The target is a bacterial (R)-hydratase.

Target sequence: MKQGKTFADLAIGMQIAIENTVSEQDVTDFARVSGDYNPLHMDEAYAKTTQFKGRIAHGALSASYISAILGNDLPGPGAVFMELNLKFVRPVRIGDTVISTAEVIEMIERGYRVRLAVKGEVDGKVCMKGEALVMVPSGKAE

Starting minibinder sequence: SNLTPAEKARSEKQKPVMEPNVDNMTKEALRKFLPWLEDLAKHVDEESAKVVRKAIKKVKKKIAE

This is the structural model for those sequences.
């Protein structure tokens, strides 16, 4: 297994964006895994009666795209979630393509922590935004 | 491709969209970003690798300025 980046390998401004297209199956699978069967996500007839006029994907499903970036890419394997603070500002619908971005905005030497600005966008409009704080390997032999 | 099973599975669902804003990065940061990008290009499908290679060109040009 390839190891991710250590604190010494990272710098402010390093960034990645990943796209995901939300499928019907993704929503069904997320409900099964999470236990979140809110009819706003699961029942089109119900969701059509709400302000959203149709089903919306779980906000937490979108948040999982940030988790995938942090765990796979930047910083990658070895990164430990410390904090995730997200505001959900627009709905994501089945069929939408979410562009999720993470960018290093702060290097905190104490505890080898990295803060990343994170966001998701659909059709160029922000659907979620916030920050993540992760702890990374120091890169120093002990 | 030389992707692992996990990398193949991920590539079917997630694709990088790499248009990094390099204008405000220091040269020190760009020199760390470049090998990170080169490594990323080796661990994604070929369509995605083409996108990452465009970002690599952009970073190399900025380092050289």
């Amino acid at each position: 297994m390839k190891q991710g980046k250590t604190f010494a390998d990272l710098a402010i401004g390093m960034q990645i964006a990943i796209e995901n297209t939300v499928s019907e199956q993704d929503v069904t699978d997320f409900a099964r895994v999470s236990g979140d069967y809110n009819p706003l996500h699961m029942d089109e007839a119900y969701a059509k009666t709400t302000q959203f006029k149709g089903r919306i994907a779980h906000g937490a499903l979108s948040a999982s795209y940030i988790s995938a970036i942090l765990g796979n890419d930047l910083p990658g394997p070895g990164a430990v979630f410390m904090e995730l603070n997200l505001k959900f500002v627009r709905p994501v619908r089945i069929g939408d393509t979410v562009i999720s971005t993470a960018e290093v905005i702060e290097m905190i030497e104490r505890g080898y922590r990295v803060r990343l600005a994170v966001k998701g966008e659909v059709d160029g409009k922000v659907c979620m935004k916030g920050e993540a704080l992760v702890m990374v390997p120091s890169g120093k032999a002990e | 491709s030389n992707l692992t099973p996990a990398e193949k599975a991920r590539s079917e669902k997630q694709k990088p969209v790499m248009e990094p804003n390099v204008d405000n990065m220091t040269k020190e940061a760009l020199r760390k970003f470049l090998p990170w990008l080169e490594d990323l290009a080796k661990h994604v499908d070929e369509e995605s690798a083409k996108v990452v290679r465009k970002a690599i060109k952009k970073v190399k040009k900025k380092i050289a300025e």

All structures and effects on binding described here are computational predictions, and none has been measured in an experiment.

## Mutant 1: Lys13Phe and Lys32Asp

The Lys13Phe/Lys32Asp variant is predicted to lose much of the affinity of its parent, the starting design. In the binder's first helix, Lys13 forms a salt bridge with target Asp26 and a hydrogen bond to the backbone of target Thr21. In the second helix, Lys32 hydrogen-bonds to the backbone of target Ala8. Neither replacement can donate such bonds, and the mutant has no reliable pose.

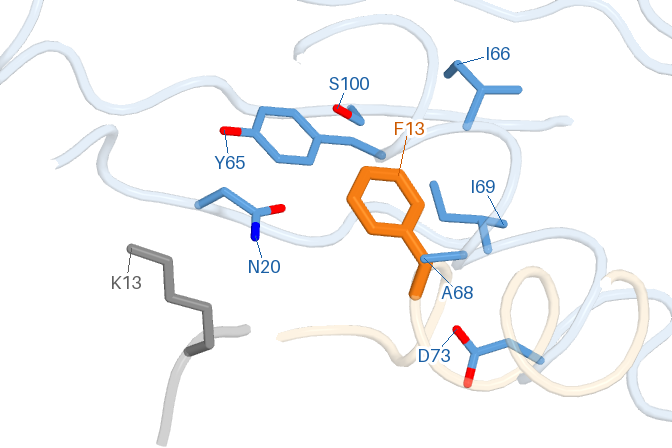
Lys13Phe overlaid on the parent's pose near target Asn20, Tyr65 and Ile69, with the old side chain gray, the new one orange and target residues blue. Here and below, any dashes link polar atoms that lie close in one sampled model; the text follows the consensus of the predictions, so the two can differ.

## Mutant 2: Arg10Phe and Pro20Ile

Should the binder carry Arg10Phe and Pro20Ile, its affinity is expected to fall sharply. Arg10, in the first helix, lies against target Asn72 and pairs with Asp73, while Pro20, in the loop between the helices, rests on target Gln15. The mutant cannot be placed with confidence. Losing the charge or the rigidity of proline could each be responsible.

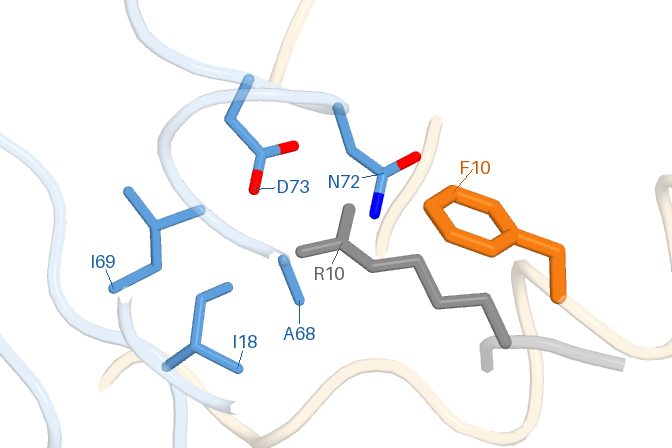
Arg10Phe overlaid on the parent's pose, with target Asn72 and Asp73.

## Mutant 3: Lys13Ala and Lys32Asn

The binder bearing Lys13Ala and Lys32Asn falls far short of the parent in predicted binding. Its pose is again uncertain, although no bulky ring or negative charge is introduced. This suggests that the lysines themselves matter, for their reach and charge, without showing which matters more.

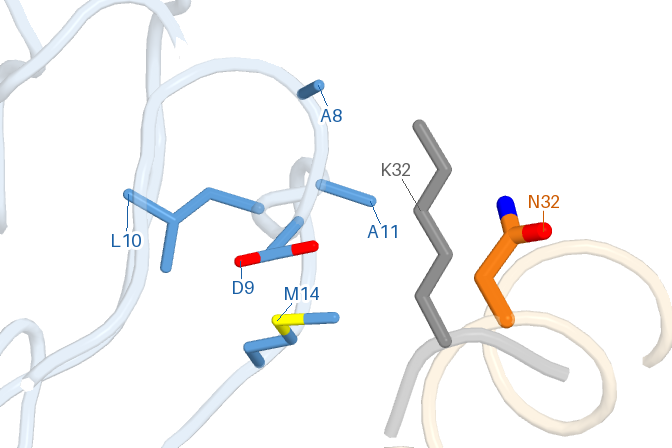
Lys32Asn beside target Ala8, Asp9 and Ala11.

## Mutant 4: Arg10Lys and His43Phe

The predicted change in binding for Arg10Lys with His43Phe is a large decrease. Lys10 keeps the charge of arginine but makes no lasting contact with the target, and binder Gln14 leaves target Asn20. Just beyond the second helix, Phe43 keeps histidine's contact with target Lys2 and adds Met1, while binder Asp39 gains a salt bridge to target Lys5. The losses suggest that lysine cannot replace the longer, broader arginine, though the paired mutation leaves this unproven.

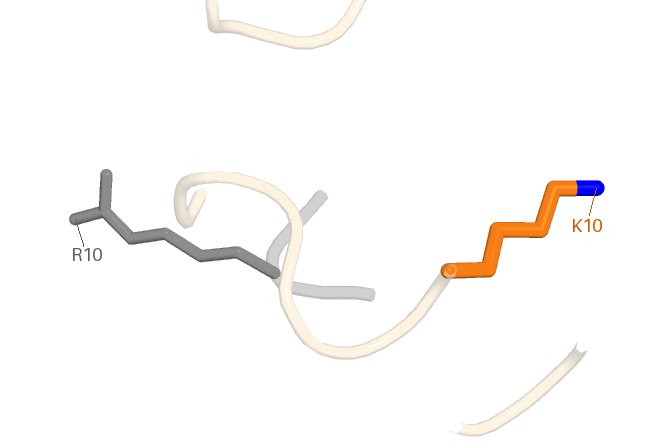
Arg10Lys with the parent overlaid on the mutant's pose, where no target residue is close enough to be drawn.

## Mutant 5: Asn21Thr

Variant Asn21Thr shows essentially no change in computed affinity. This loop residue hydrogen-bonds to target Gln15 through its backbone, which threonine does equally well, probably explaining the tolerance. Binder Lys32 gains contact with target Asp9 to no evident benefit, and the parent is retained.

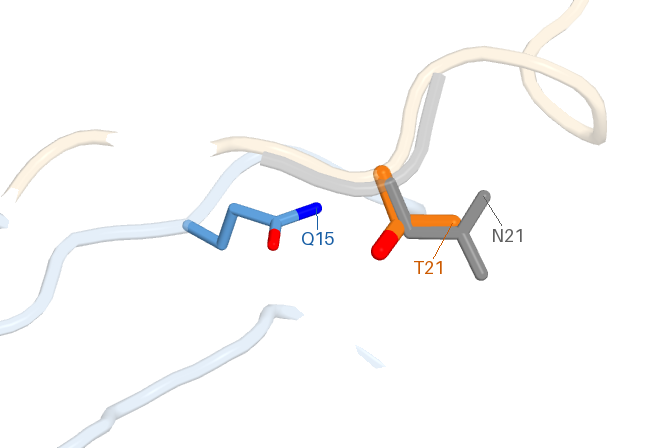
Asn21Thr next to target Gln15.

## Mutant 6: Met25Thr

The binder bearing Met25Thr is modelled to engage the target far less tightly than the parent does. Met25, in the loop before the second helix, lies against target Gly13 and Met14. With threonine there, no dependable pose emerges. A short, branched, polar side chain presumably cannot cover this surface as flexible methionine does.

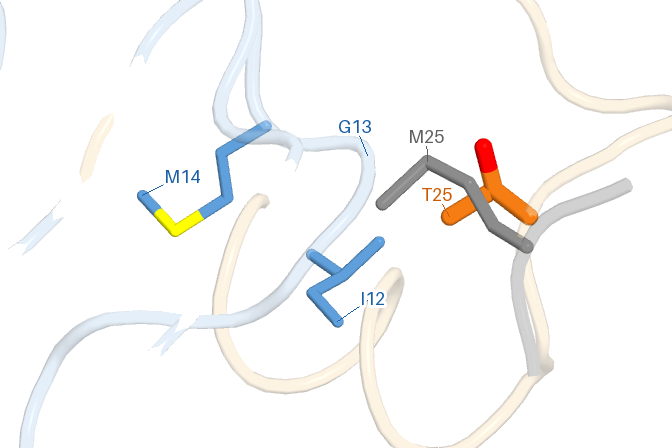
Met25Thr by target Ile12, Gly13 and Met14.

## Mutant 7: Glu19Asp and His43Tyr

The Glu19Asp/His43Tyr variant gains predicted affinity. Binder Glu19, in the loop, only grazes target Gln15, and the shorter aspartate has no persistent contact. Tyr43 lies against target Met1 as well as Lys2, binder Asp39 forms a salt bridge with target Lys5, and binder Val17 gains packing on target Ala17.

Phe43 made the same contacts in mutant 4, so a larger ring plausibly suits the target's N-terminus, and Arg10Lys becomes the likelier cause of that earlier loss. Neither present mutation is tested alone, however, and both are carried into the new parent.

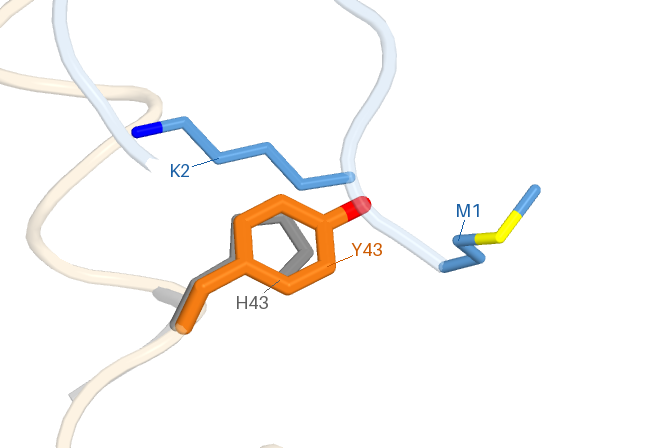
His43Tyr with target Met1 and Lys2.

## Mutant 8: Met25Phe

Should the binder carry Met25Phe, its affinity is predicted to drop steeply. The contact with target Gly13 and Met14 gives way to an uncertain pose, as it did with threonine. Hydrophobicity alone therefore seems insufficient, and the site may need a slender chain that can bend to fit.

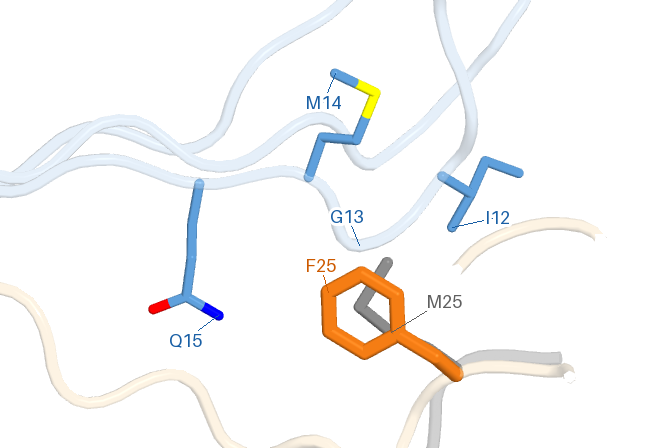
Met25Phe near target Gly13, Met14 and Gln15.

## Mutant 9: Gln14Glu and Leu40Phe

The binder bearing Gln14Glu and Leu40Phe greatly underperforms the parent in predicted binding. In the parent's loop, Gln14 touches target Ile18 and Asn20 and hydrogen-bonds to the latter. Glu14 keeps only Ile18 and brings a negative charge near target Asp73. Phe40, in the second helix, retains leucine's contact with target Ile16 and also reaches Asp73.

Binder Arg10 now approaches the like-charged target Lys2, and binder Pro16, Val17 and Asn21 lose contacts along the target strand. Repulsion, crowding or both may be displacing the loop.

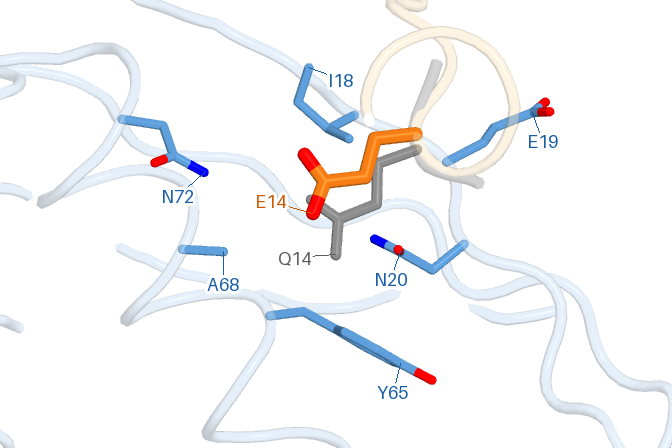
Gln14Glu among target Ile18, Asn20 and Asn72.

## Mutant 10: Val17Tyr and Pro20Arg

For Val17Tyr with Pro20Arg, the computed effect on binding is a large decrease. Binder Val17 pairs backbone to backbone with target Ala17 and nestles against Ala17, Glu19 and Ile99, while binder Pro20 rests on target Gln15. The mutant has no trustworthy pose. Compact valine suits strand pairing and proline restrains the loop, so either larger replacement could upset the arrangement.

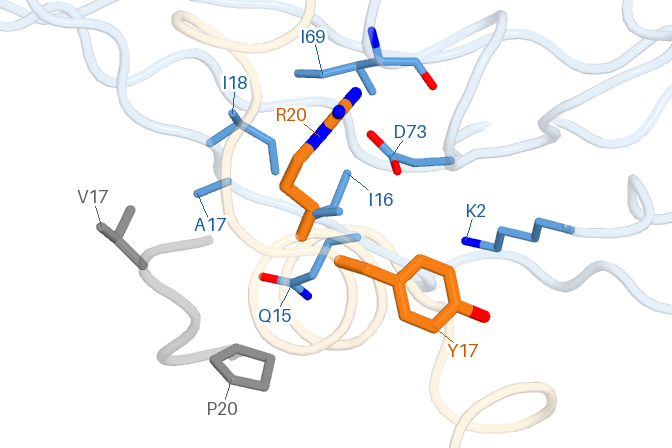
Val17Tyr and Pro20Arg overlaid on the parent's pose, with target Gln15, Ile16, Ala17 and Ile18.

## Mutant 11: Met18Phe and Met25Tyr

Variant Met18Phe/Met25Tyr shows a large loss of predicted affinity. The two loop methionines cover target Ile16 and target Gly13 and Met14, respectively, and with rings in their place the binder cannot be positioned reliably. Since Met25Phe alone has a similar effect, Tyr25 may be sufficient explanation, and little can be concluded about Phe18.

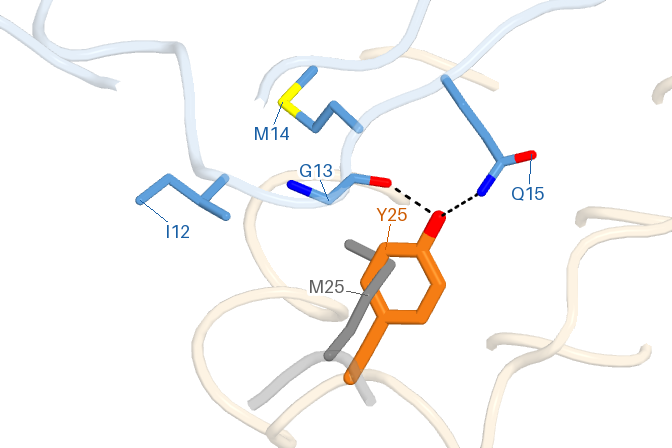
Met25Tyr beside target Gly13, Met14 and Gln15.

## Mutant 12: Arg10Tyr and Lys13Thr

The binder bearing Arg10Tyr and Lys13Thr is expected to hold the target much less tightly than the parent does. Tyr10 touches target Asn72 and Asp73, but offers Asp73 a hydrogen bond in place of a salt bridge. Thr13 loses lysine's links to target Thr21 and Asp26. Binder Gln14 also releases target Asn20, and binder Lys32 leaves target Ala11. New contacts between binder Glu7 and target Met1 apparently cannot compensate for an uncharged pair facing the target's aspartates.

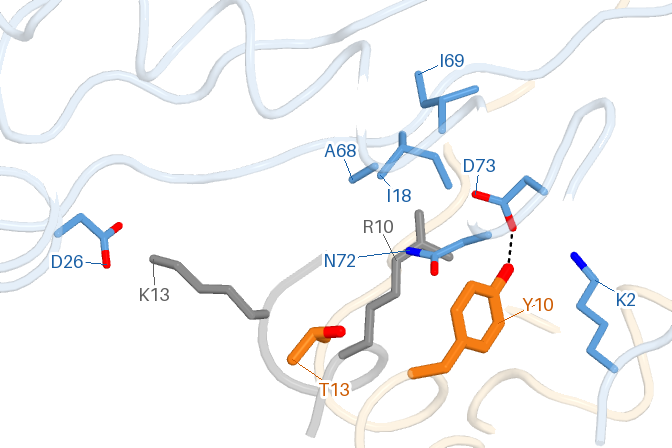
Arg10Tyr and Lys13Thr with target Asp26, Asn72 and Asp73.

## Mutant 13: Lys32Glu

The Lys32Glu variant suffers a large fall in modelled affinity. The parent's Lys32 hydrogen-bonds to the backbone of target Ala8 and lies against Asp9 and Ala11. Glutamate keeps only Ala11 and sets its negative charge near Asp9, while binder Asn21 loses its bond to target Gln15. This single mutation supports a need for a long, positive hydrogen-bond donor, consistent with the mutants containing Asp32 and Asn32.

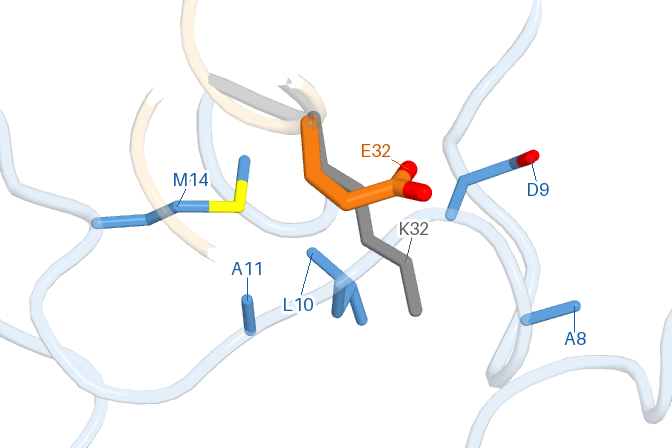
Lys32Glu facing target Ala8, Asp9 and Ala11.

## Mutant 14: Gln14Arg

Should the binder carry Gln14Arg, its affinity is expected to fall. Arg14 keeps target Ile18, gives up Asn20, and gains Ala68 and a salt bridge to Asp73. However, binder Arg10 loses both Asn72 and Asp73, and binder Lys32 loses target Ala11. The new arginine seems to take over an existing partner, so its salt bridge adds little. Both charged replacements at position 14 forfeit the hydrogen bond that neutral glutamine makes with Asn20.

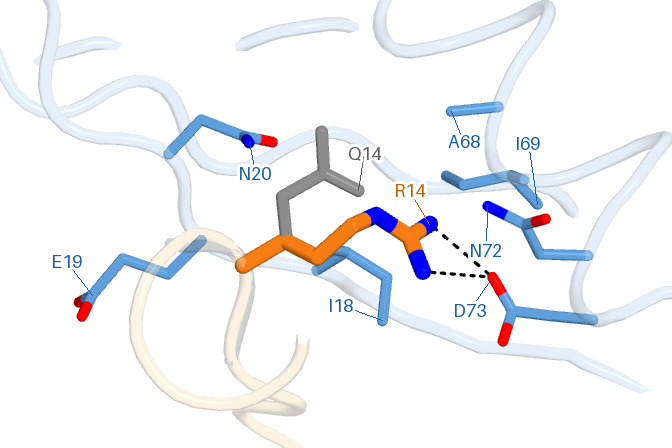
Gln14Arg near target Ile18, Asn20, Ala68 and Asp73.

## Mutant 15: Pro16Val

The binder bearing Pro16Val outperforms the parent in predicted binding. Valine preserves this loop position's contact with target Ile18, while binder Val17 gains Ile18 and binder Met18 gains target Gln15. Valine favors an extended backbone and lacks proline's constraining ring, which may let the loop settle more closely along the target strand. This mutant becomes the parent.

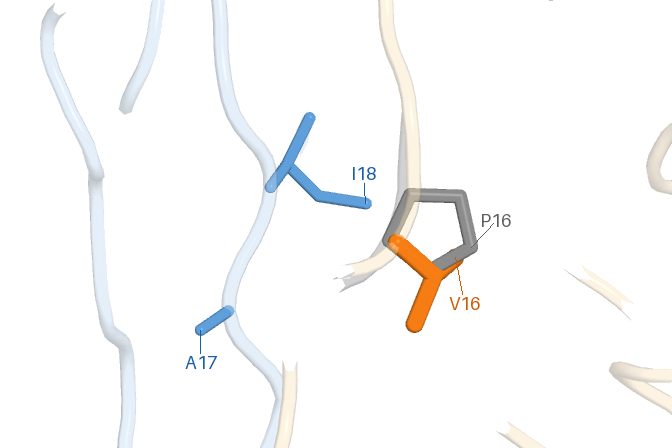
Pro16Val alongside target Ala17 and Ile18.

## Mutant 16: Ala29Leu and Asp39Arg

The predicted result of Ala29Leu with Asp39Arg is a large decrease in binding. Both positions lie in the second helix. Ala29 only brushes target Ala11 and Ile12, whereas leucine presses against Gly13. Arg39 still touches target Lys5, but turns a salt bridge into a meeting of like charges. Binder Lys13, Val16 and Met18 lose contacts with target Thr21, Ile18 and Gln15, respectively. Charge reversal is a plausible cause, although leucine's bulk may contribute.

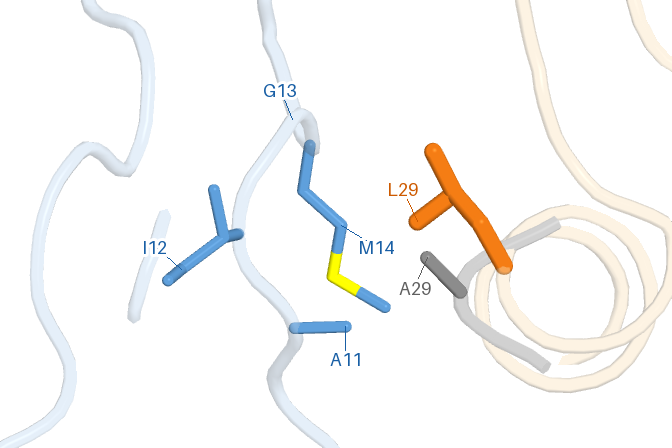
Ala29Leu by target Ala11, Ile12 and Gly13.

## Mutant 17: Arg10Asp

Variant Arg10Asp shows a loss of computed affinity. The short, acidic side chain keeps neither of arginine's contacts with target Asn72 and Asp73. Binder Lys13 also loses target Thr21 and Asp26, and binder Gln14 its packing on target Asn20, though binder Val16 gains target Ile16. Arg10 thus appears to help anchor its neighbors, and the parent is retained.

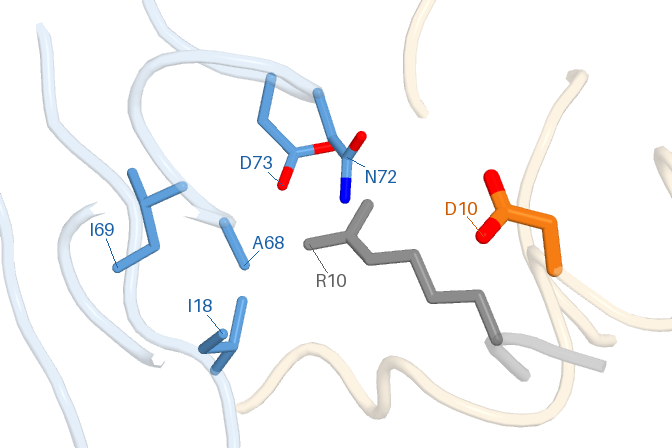
Arg10Asp near target Asn72 and Asp73.

## The resulting design and the target's preferences

The best design is mutant 15, which carries Pro16Val, Glu19Asp and His43Tyr. It has a confidently modelled interface and is predicted to bind far better than the starting design.

Final sequence: SNLTPAEKARSEKQKVVMDPNVDNMTKEALRKFLPWLEDLAKYVDEESAKVVRKAIKKVKKKIAE

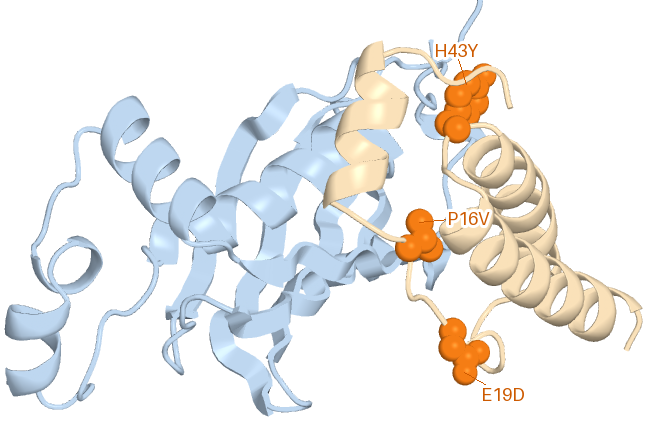
The final complex, with the target pale blue, the binder pale orange and the side chains that differ from the start as orange spheres.

The predictions favor a binder whose loop runs along the target strand, with Lys15 and Val17 pairing through their backbones with target Glu19 and Ala17. This loop does best with neutral Gln14 at target Asn20, valine at position 16 against target Ile18, and flexible Met25 over target Gly13 and Met14. Position 21, which binds through its backbone, accepts asparagine or threonine.

Binder Met18, Phe33, Trp36 and Leu40 cover the hydrophobic surface around target Met14 and Ile16, with Trp36 also reaching Lys5, Asp73 and Leu74, although Phe33 and Trp36 are never varied. Around this core, the predictions favor matched charges: binder Arg10 at target Asp73, Lys13 at Asp26, Lys32 at the Ala8 backbone beside Asp9, and Asp39 at Lys5. Tyr43 appears to suit the target's N-terminus, though its contribution is not separated from that of Asp19.

The predictions disfavor removing or reversing these charges, placing a charge at position 14, and putting threonine or a ring at position 25. Larger residues at positions 17, 18, 20, 29 and 40 also warrant caution, though they appear only in paired mutations. Throughout, a new contact tends to accompany better predicted binding only when the existing anchors survive.